Q: The target is a DUF6894 domain-containing protein from Bradyrhizobium japonicum: MPRYFFHVTHKRRELDREGYELPDEHAAWSEATVTAGQILQGLGEKLTPHREWRMEVVDESRNTLYVLRINAEKRT

The starting antibody Fv, numbered sequentially along each chain, is: VH: EVQLVESGGGLVQPGGSLRLSCAASGFSSSIRPTHWVRQAPGKGLEWVASILTVGDLKYYADSVKGRFTISADTSKNTAYLQMNSLRAEDTAVYYCARERSVYLLYWGQGTLVTVSS VL: DIQMTQSPSSLSASVGDRVTITCRASQRVLSDEYLAWYQQKPGKAPKLLIYSADKLQSGVPSRFSGSRSGTDFTLTISSLQPEDFATYYCQQSNKVLQYTFGQGTKVEIK

This is the structural model for those sequences.
């Protein structure tokens, strides 16, 4: 079963060295969206405007399969 | 596959303290929540605490809030549960578990904490 | 907070029987499709069986199935095997990173 890694960058890069064995890329994307949602819900007010929150889904060959980016801006 | 090993359980008097450790095999992960779940003798599972280090997030069950502190050292791939002001009702097997998307996928084999005079 | 009530608390069954266990949530919540079922044998840690209410975890036999109707969630074992005598727990997300277990259902040999 292929293994996928879910790297998170907000204020610094958090490498996922463990990864998950998932059947395919579609399962990896589903995992990414749930994990991202959980992290964002838990962060609450700690999510900083003008600083990108990013999750990168990477396979065992180090190919980046998906990138989820969340940006917030204070408008003037 | 991730393997989790709890340690630090034992016999302690009421009002005492213990620190439990949950060592994980393989690489550390700051994006994977770690949980403590306990089971009193002959009883069901009770969620106790959780930590997600990437966001510095810690949560506790009401029954332990103010007495227990969860922490983690990602360089050692280890989570901790500091238990203070222990009571008889805290007697249980304590499991650590690593989450996958709101599910507790990997579990340790547990460490017994007995709070008794 | 969500309370999870399992029914029955225990049951006796024979090998080959169809077994049904119900878990009821005290109220609807967002994302309540993330209900899980765990199996626990004496002296062992729990093991994830069912995730997302009705999906089998890798390596779990197909005789296990999960279903949902409103706030009622059901675990079914279509033909009970000797290794299935255990205690079963449901688990729901109460709030982010905060979980609730049912009280458990013990399945015993008749």
């Amino acid at each position: 079963m292929p293994r996928y890694f879910f790297h998170v960058t907000h204020k610094r890069r958090e490498l996922d060295r463990e990864g998950y064995e998932l059947p395919d890329e579609h399962a990896a994307w589903s995992e990414a969206t749930v994990t991202a949602g959980q992290i964002l819900q838990g962060l609450g007010e700690k999510l900083t405007p003008h600083r990108e929150w990013r999750m990168e889904v990477v396979d065992e060959s180090r190919n980046t399969l998906y990138v989820l980016r969340i940006n917030a801006e204070k408008r003037t | 596959e991730v393997q989790l090993v709890e340690s630090g359980g034992g016999l302690v008097q009421p009002g005492g303290s213990l620190r439990l450790s949950c060592a994980a095999s393989g690489f550390s992960s700051s994006i994977r929540p770690t949980h403590w779940v306990r089971q009193a003798p002959g009883k069901g599972l009770e969620w106790v605490a959780s930590i997600l280090t990437v966001g510095d997030l810690k949560y506790y069950a009401d029954s332990v809030k103010g007495r227990f502190t969860i922490s983690a050292d990602t360089s050692k791939n280890t989570a901790y549960l500091q238990m203070n002001s222990l009571r008889a009702e805290d007697t249980a097997v304590y499991y650590c578990a690593r989450e996958r998307s709101v599910y507790l996928l990997y579990w340790g084999q547990g460490t017994l904490v007995t709070v008794s005079s | 907070d969500i309370q999870m009530t399992q029914s029955p608390s225990s049951l006796s069954a024979s090998v080959g029987d169809r077994v049904t266990i119900t878990c009821r949530a005290s109220q609807r919540v967002l994302s309540d499709e993330y209900l899980a079922w765990y199996q626990q044998k004496p002296g062992k840690a729990p093991k994830l069986l069912i995730y997302s209410a009705d999906k089998l975890q890798s390596g779990v036999p197909s005789r296990f199935s999960g279903s949902r109707s409103g706030t009622d969630f059901t675990l079914t074992i279509s033909s009970l095997q000797p290794e299935d005598f255990a205690t079963y727990y449901c688990q729901q997300s109460n709030k982010v990173l905060q979980y609730t277990f049912g009280q458990g259902t013990k399945v015993e040999i008749k």

A: All structures and binding outcomes here are computed, and none has experimental support.

Q: What does VH Ser29Lys do?

A: This CDR-H1 serine grazes target Asp16 and Glu18. Predicted binding is reduced. The mutant cannot be placed reliably, so no contacts explain why lysine fares poorly beside these acids. The starting design remains the reference.

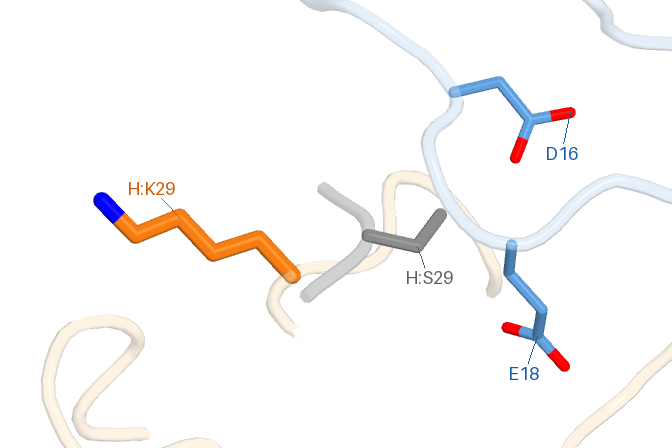
VH Ser29Lys near target Asp16 and Glu18, with the old side chain gray, the new one orange and target residues blue. Only one of the repeated predictions is pictured each time, with dashes for its possible hydrogen bonds; some don't hold up in repeat predictions, and the text doesn't count them.

Q: What about VH Gly55Asp?

A: The glycine, in CDR-H2, lies just within reach of target Leu43 and Lys46. Predicted binding is unchanged, so the mutation is dropped. Aspartate rests against Leu43, but a carboxylate probably gains little from a hydrophobic neighbour.

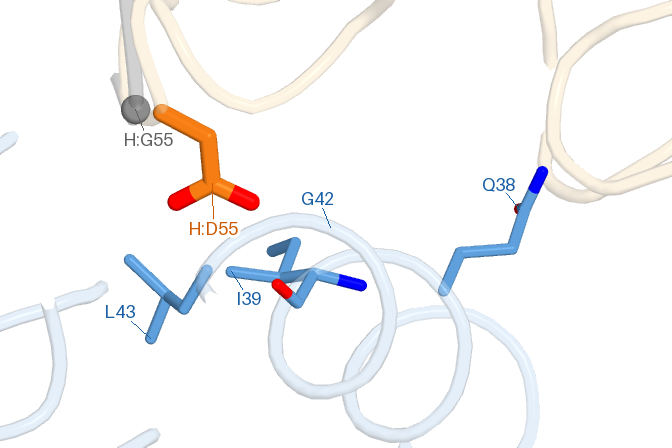
VH Gly55Asp with target Gln38, Ile39, Gly42 and Leu43.

Q: How do VH Tyr59Val and Arg100Ser fare together?

A: Tyr59 in CDR-H2 brushes target Gly42, and Arg100 in CDR-H3 lies against target Tyr20. The pair underperforms in silico and is discarded. Its pose is uncertain, though shortening both side chains may remove useful contact surface.

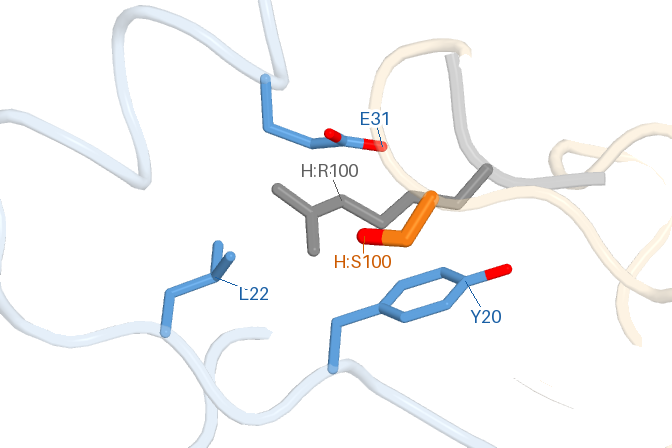
VH Arg100Ser with target Tyr20, Leu22 and Glu31.

Q: And VH Ile31Leu, Leu57Phe and Glu99Gln with VL Leu97Pro?

A: VH Ile31 contacts target Phe6, Val8 and Asp16, and VH Leu57 covers target Gly42. VH Glu99 hydrogen-bonds to target Gln38 and, through its backbone, Tyr20, while VL Leu97 leans on that same glutamine. Computed binding goes down. No dependable pose emerges to single out a cause, and the reference stands.

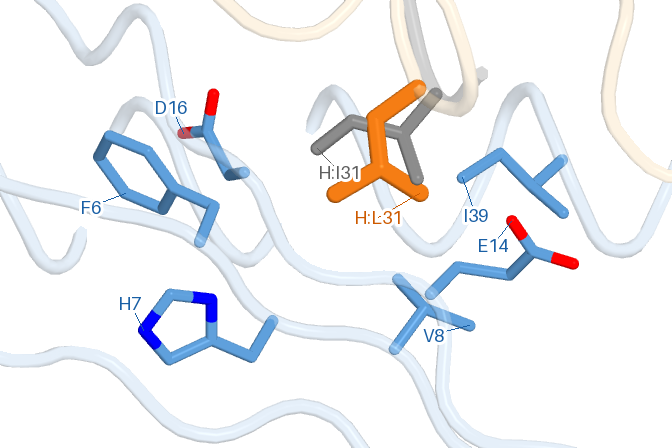
VH Ile31Leu overlaid on the reference pose, near target Phe6, Val8, Glu14 and Asp16.

Q: What happens with VH Gly55Phe?

A: The glycine offers only its faint contact with target Leu43 and Lys46. Predicted affinity rises, and this mutant becomes the reference. The ring settles among target Val8, His10, Ile39, Leu43 and Trp53, between the helix and the strands. It likely buries a largely hydrophobic patch that glycine cannot fill and aspartate suits poorly. VH Arg32 also gains a salt bridge to target Glu18, although a few other contacts lapse.

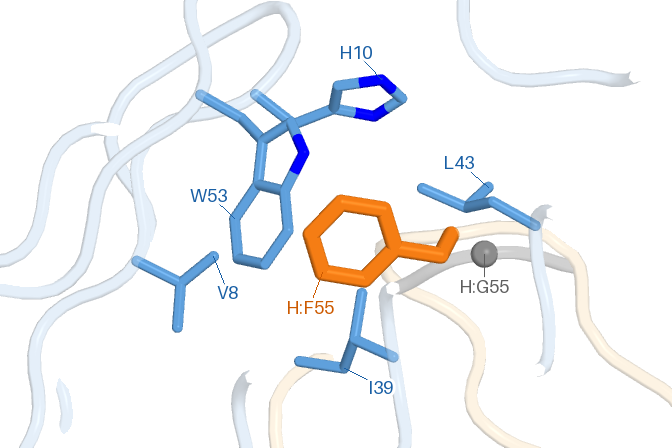
VH Gly55Phe with target Val8, His10, Ile39, Leu43 and Trp53.

Q: What about VH Tyr59Phe with VL Tyr99Glu?

A: In this reference, VH Tyr59 hydrogen-bonds to the backbone of target Gly42, and VL Tyr99 to target Gln38. The pair is predicted to be neutral and is not kept. The phenylalanine stays against Gly42, while the glutamate makes no lasting contact. Both hydrogen bonds may be dispensable, or the effects may cancel.

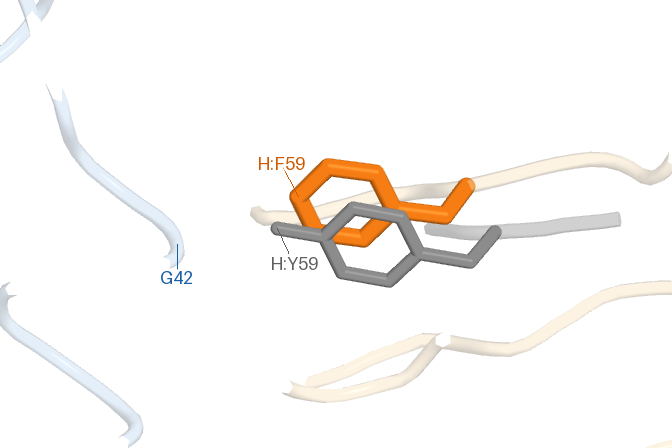
VH Tyr59Phe with target Gly42.

Q: How about VH Arg32Lys, Leu57Met and Arg100Tyr with VL Leu97Asp?

A: VH Arg32 forms salt bridges with target Asp16 and Glu18 and hydrogen bonds with Tyr20 and the Gly19 backbone. VH Arg100 lies on target Tyr20 and pairs with Glu31. VH Leu57 covers target Gly42 and Leu43, and VL Leu97 skims target Gln38. Predicted affinity falls sharply, so the reference stays. The pose is unreliable, but replacing both arginines and adding an acid plausibly suits this acidic surface badly.

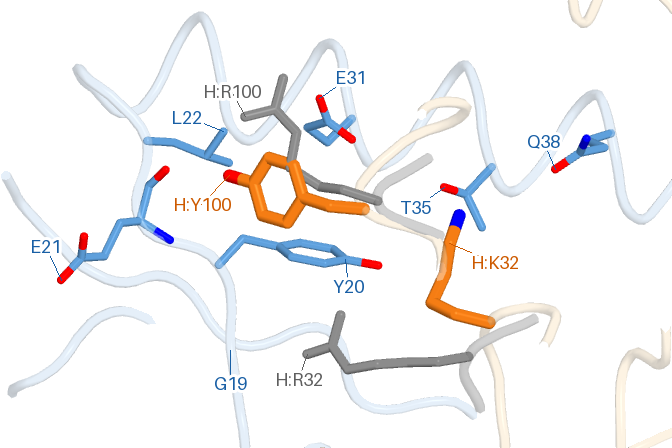
VH Arg32Lys and Arg100Tyr overlaid on the reference pose, near target Gly19, Tyr20 and Glu31.

Q: What comes of VH Phe27Tyr, Ser30Asp and Val102Phe with VL Val96Leu?

A: VH Phe27 touches target Glu18, VH Ser30 hydrogen-bonds to target Glu14, and VH Val102 meets target Gln38. VL Val96 sits against target Gln38, Gln41 and Gly42. The set is predicted to be deleterious and is dropped. VH Tyr27 and Phe102 additionally reach target Arg17 and Val34, respectively, while VL Leu96 loses Gln41. VH Asp30 puts a negative charge beside target Glu14, so repulsion is a plausible contributor.

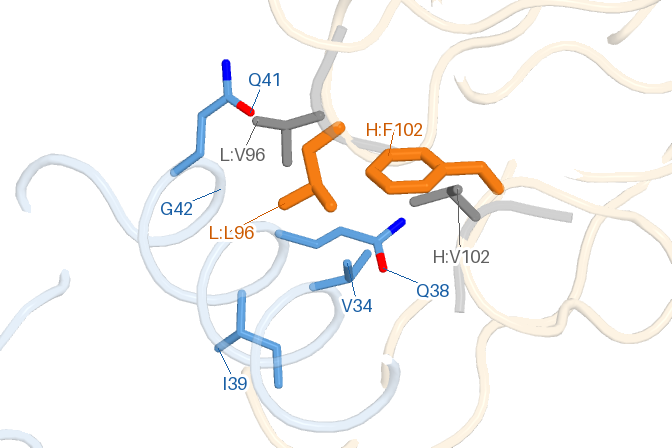
VL Val96Leu and VH Val102Phe with target Val34, Gln38, Gln41 and Gly42.

Q: And VH Leu57Ile, Glu99Gln and Val102Thr with VL Glu33Arg?

A: VH Leu57 rests on target Gly42 and Leu43, VH Glu99 now only grazes target Tyr20 and Gln38, and VH Val102 contacts that glutamine. VL Glu33, in CDR-L1, has no stable partner. Predicted binding is improved, and all four carry into the new reference. VH Ile57 adds target Ile39, VH Gln99 hydrogen-bonds to Gln38, and VH Thr102 makes only light contact. VL Arg33 reaches target Val34. Removing two acids and adding a base probably suits the acidic target, though no mutation is isolated.

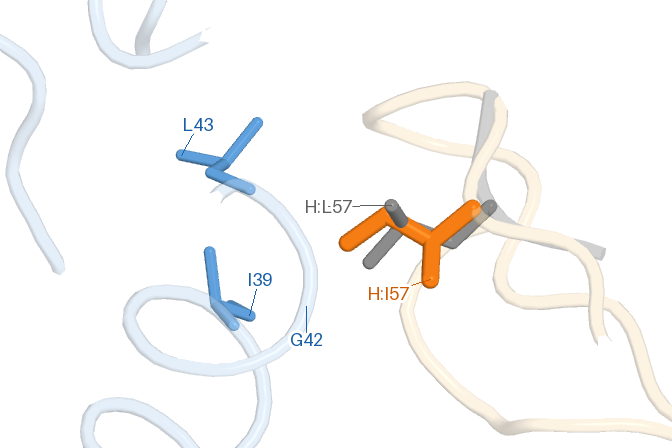
VH Leu57Ile with target Ile39, Gly42 and Leu43.

Q: What do VH Arg32Lys and Leu52Phe do?

A: Arg32 pairs with target Asp16 and lies against Tyr20, while Leu52 in CDR-H2 just reaches target Ile39. Computed binding goes down, and neither is kept. Lysine retains the salt bridge, and phenylalanine contacts target Thr35 and Ile39, so the contacts leave the decline unexplained.

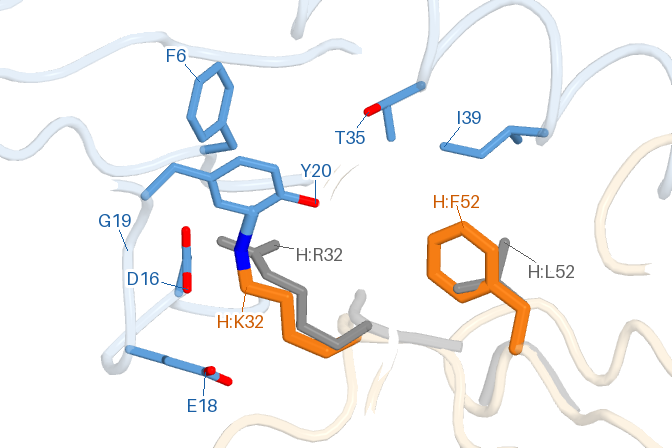
VH Arg32Lys and Leu52Phe with target Asp16, Glu18, Tyr20, Thr35 and Ile39.

Q: What about VH Tyr59Phe with VL Val96Thr?

A: VH Tyr59 now skims target Gln41 and Gly42, and VL Val96 in CDR-L3 rests on target Gln38 and Gln41. This mutant outperforms the reference in silico and replaces it. VH Phe59 sits against Gly42. VL Thr96 keeps valine's contacts, hydrogen-bonds to the Gln38 backbone, and uses its own backbone to bond with Gln41. A valine-like shape with a hydroxyl plausibly suits this polar stretch of helix, although the two mutations share the credit.

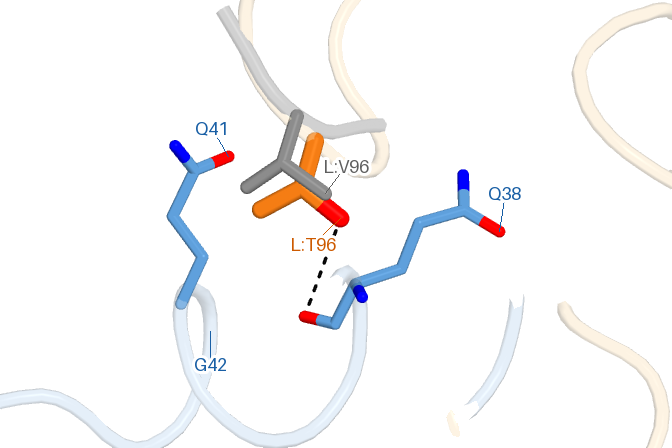
VL Val96Thr with target Gln38, Gln41 and Gly42.

Q: How do VH Ile57Ala and Arg100Leu fare?

A: Ile57 covers target Gly42 and Leu43, and Arg100 lies along target Tyr20. Predicted binding is greatly reduced, and the reference holds. Alanine scarcely reaches Gly42, while leucine keeps the Tyr20 contact without the charge. Hydrogen bonds from VH Arg32, VH Val54 and VL Arg33 also vanish. Lost packing and lost positive charge may both contribute.

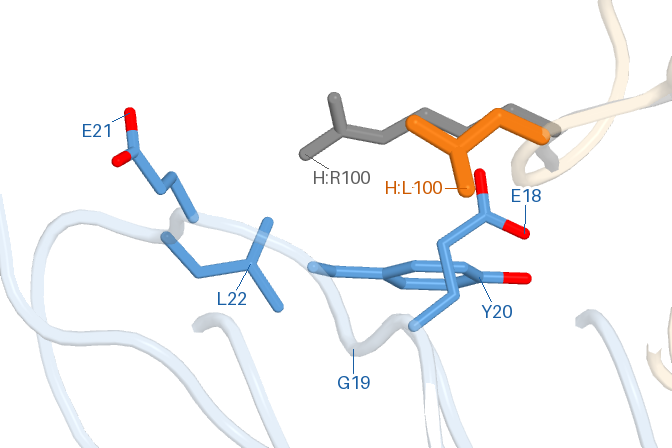
VH Arg100Leu with target Glu18, Gly19, Tyr20, Glu21 and Leu22.

Q: And VH Phe55Gly and Ile57Met with VL Arg33Lys and Thr96Asn?

A: VH Phe55 fills the hydrophobic patch, with VH Ile57 beside it on target Gly42 and Leu43. VL Arg33 now engages target Ser30, Glu31 and Val34, and VL Thr96 bonds to target Gln38 and Gln41. Predicted affinity falls, and the set is discarded. Glycine vacates the patch, methionine trades Leu43 for Ile39, lysine keeps only Val34, and asparagine loses the Gln41 hydrogen bond. Losing the ring probably matters, since adding it alone is predicted to be beneficial.

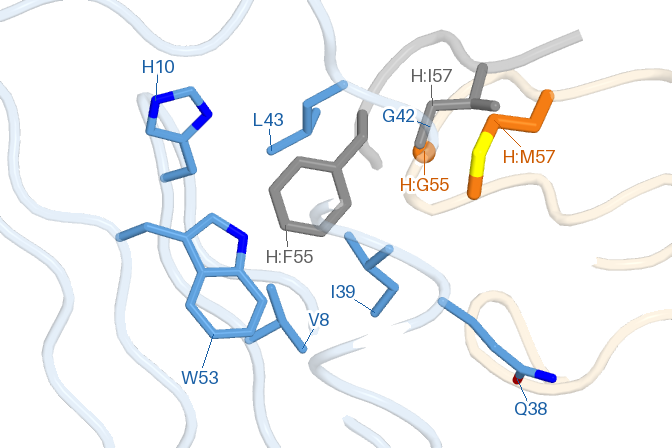
VH Phe55Gly and Ile57Met with target Val8, His10, Ile39, Gly42, Leu43 and Trp53.

Q: What does VH Leu52Ile do?

A: Leu52 makes marginal contact with target Ile39. The mutant underperforms in silico and is dropped. Isoleucine is just as marginal, but VH Ser30 and Val54 lose their hydrogen bonds to target Glu14 and His10, while other contacts appear. Branching closer to the backbone may shift the neighbouring loops.

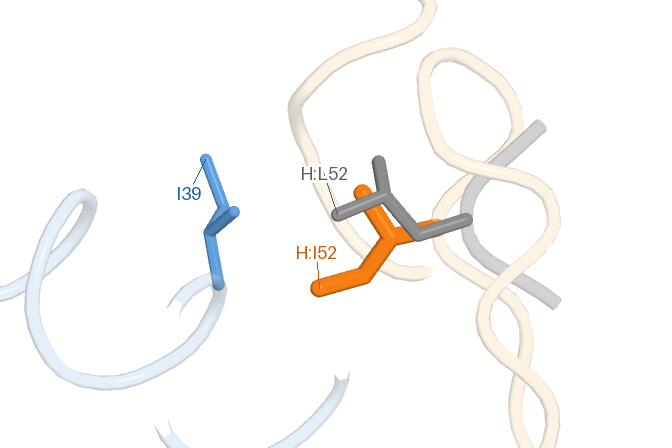
VH Leu52Ile with target Ile39.

Q: What about VL Leu30Tyr and Ser93Thr?

A: Neither original residue, in CDR-L1 and CDR-L3 respectively, touches the target consistently. Predicted binding is unchanged, and the reference stays. The replacements also remain out of contact, which probably explains the tolerance.

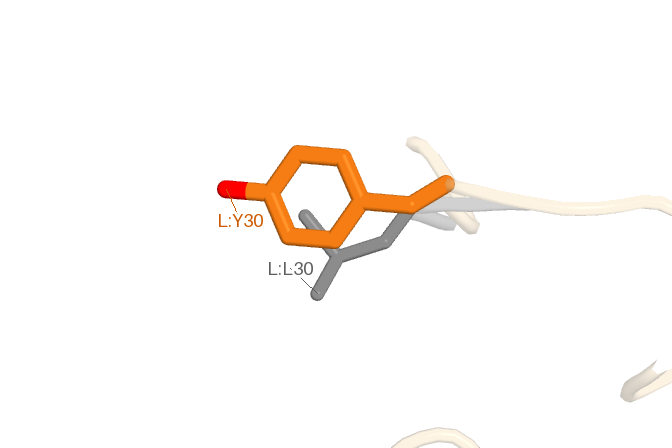
VL Leu30Tyr, with no target residue close enough to be drawn.

Q: And VH Ser29Arg with Ser30Ile?

A: Ser29 has no persistent contact here, while Ser30 hydrogen-bonds to target Glu14. Computed binding goes down steeply, so both are dropped. Arginine forms a salt bridge with Glu14, but isoleucine loses contact, and VH Arg32 loses its bond to the target Gly19 backbone. With Ser29Lys also predicted to be deleterious, this loop may accommodate large side chains poorly at these serines, even when the charge fits.

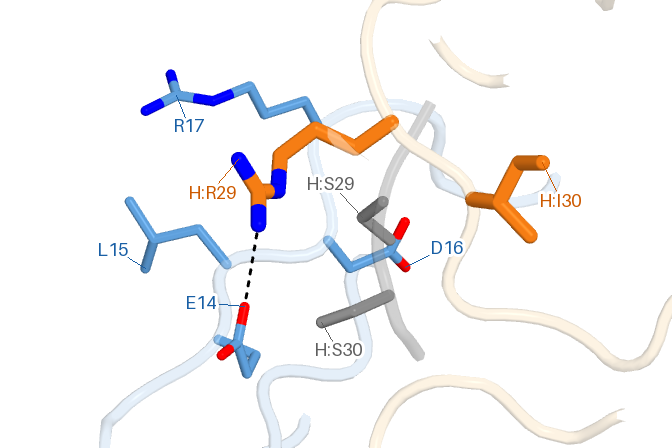
VH Ser29Arg and Ser30Ile with target Glu14, Leu15, Asp16 and Arg17.

Q: Which design is best overall?

A: It is the reference carrying VH Gly55Phe, Leu57Ile, Tyr59Phe, Glu99Gln and Val102Thr with VL Glu33Arg and Val96Thr. Predicted binding is greatly improved over the start, though the modelled interface is only moderately certain.

Its sequence is: VH: EVQLVESGGGLVQPGGSLRLSCAASGFSSSIRPTHWVRQAPGKGLEWVASILTVFDIKFYADSVKGRFTISADTSKNTAYLQMNSLRAEDTAVYYCARQRSTYLLYWGQGTLVTVSS VL: DIQMTQSPSSLSASVGDRVTITCRASQRVLSDRYLAWYQQKPGKAPKLLIYSADKLQSGVPSRFSGSRSGTDFTLTISSLQPEDFATYYCQQSNKTLQYTFGQGTKVEIK

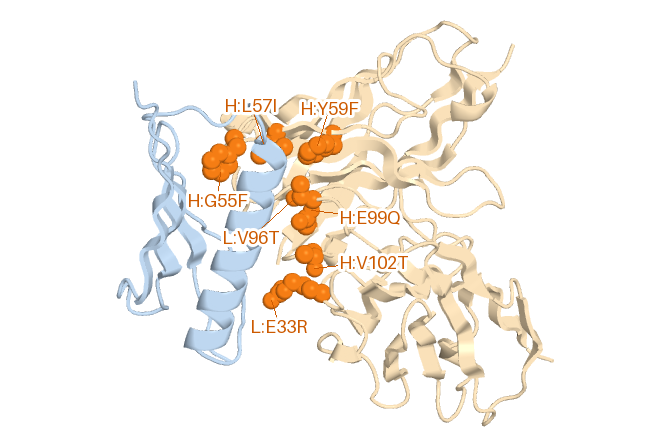
The whole final complex, with the target pale blue, the binder pale orange and side chains that differ from the start as orange spheres.

Q: What does this target want from a binder?

A: The predictions favor an aromatic ring at VH 55, filling the patch around target Val8, His10, Ile39, Leu43 and Trp53. This is the only gain traced to a single mutation. Beside it, they favor isoleucine at VH 57 and a ring at VH 59 over target Gly42, with leucine retained at VH 52.

On evidence from combined mutations, they also favor arginine at VH 32 for target Asp16 and Glu18, at VH 100 for Tyr20, and at VL 33 for Glu31. Small hydroxyl side chains suit VH 30 by target Glu14 and VL 96 by Gln38 and Gln41. The predictions argue against acids facing the target's acidic loop, bulky replacements for the serines at VH 29 and 30, and trimming the side chains that cover the hydrophobic patch.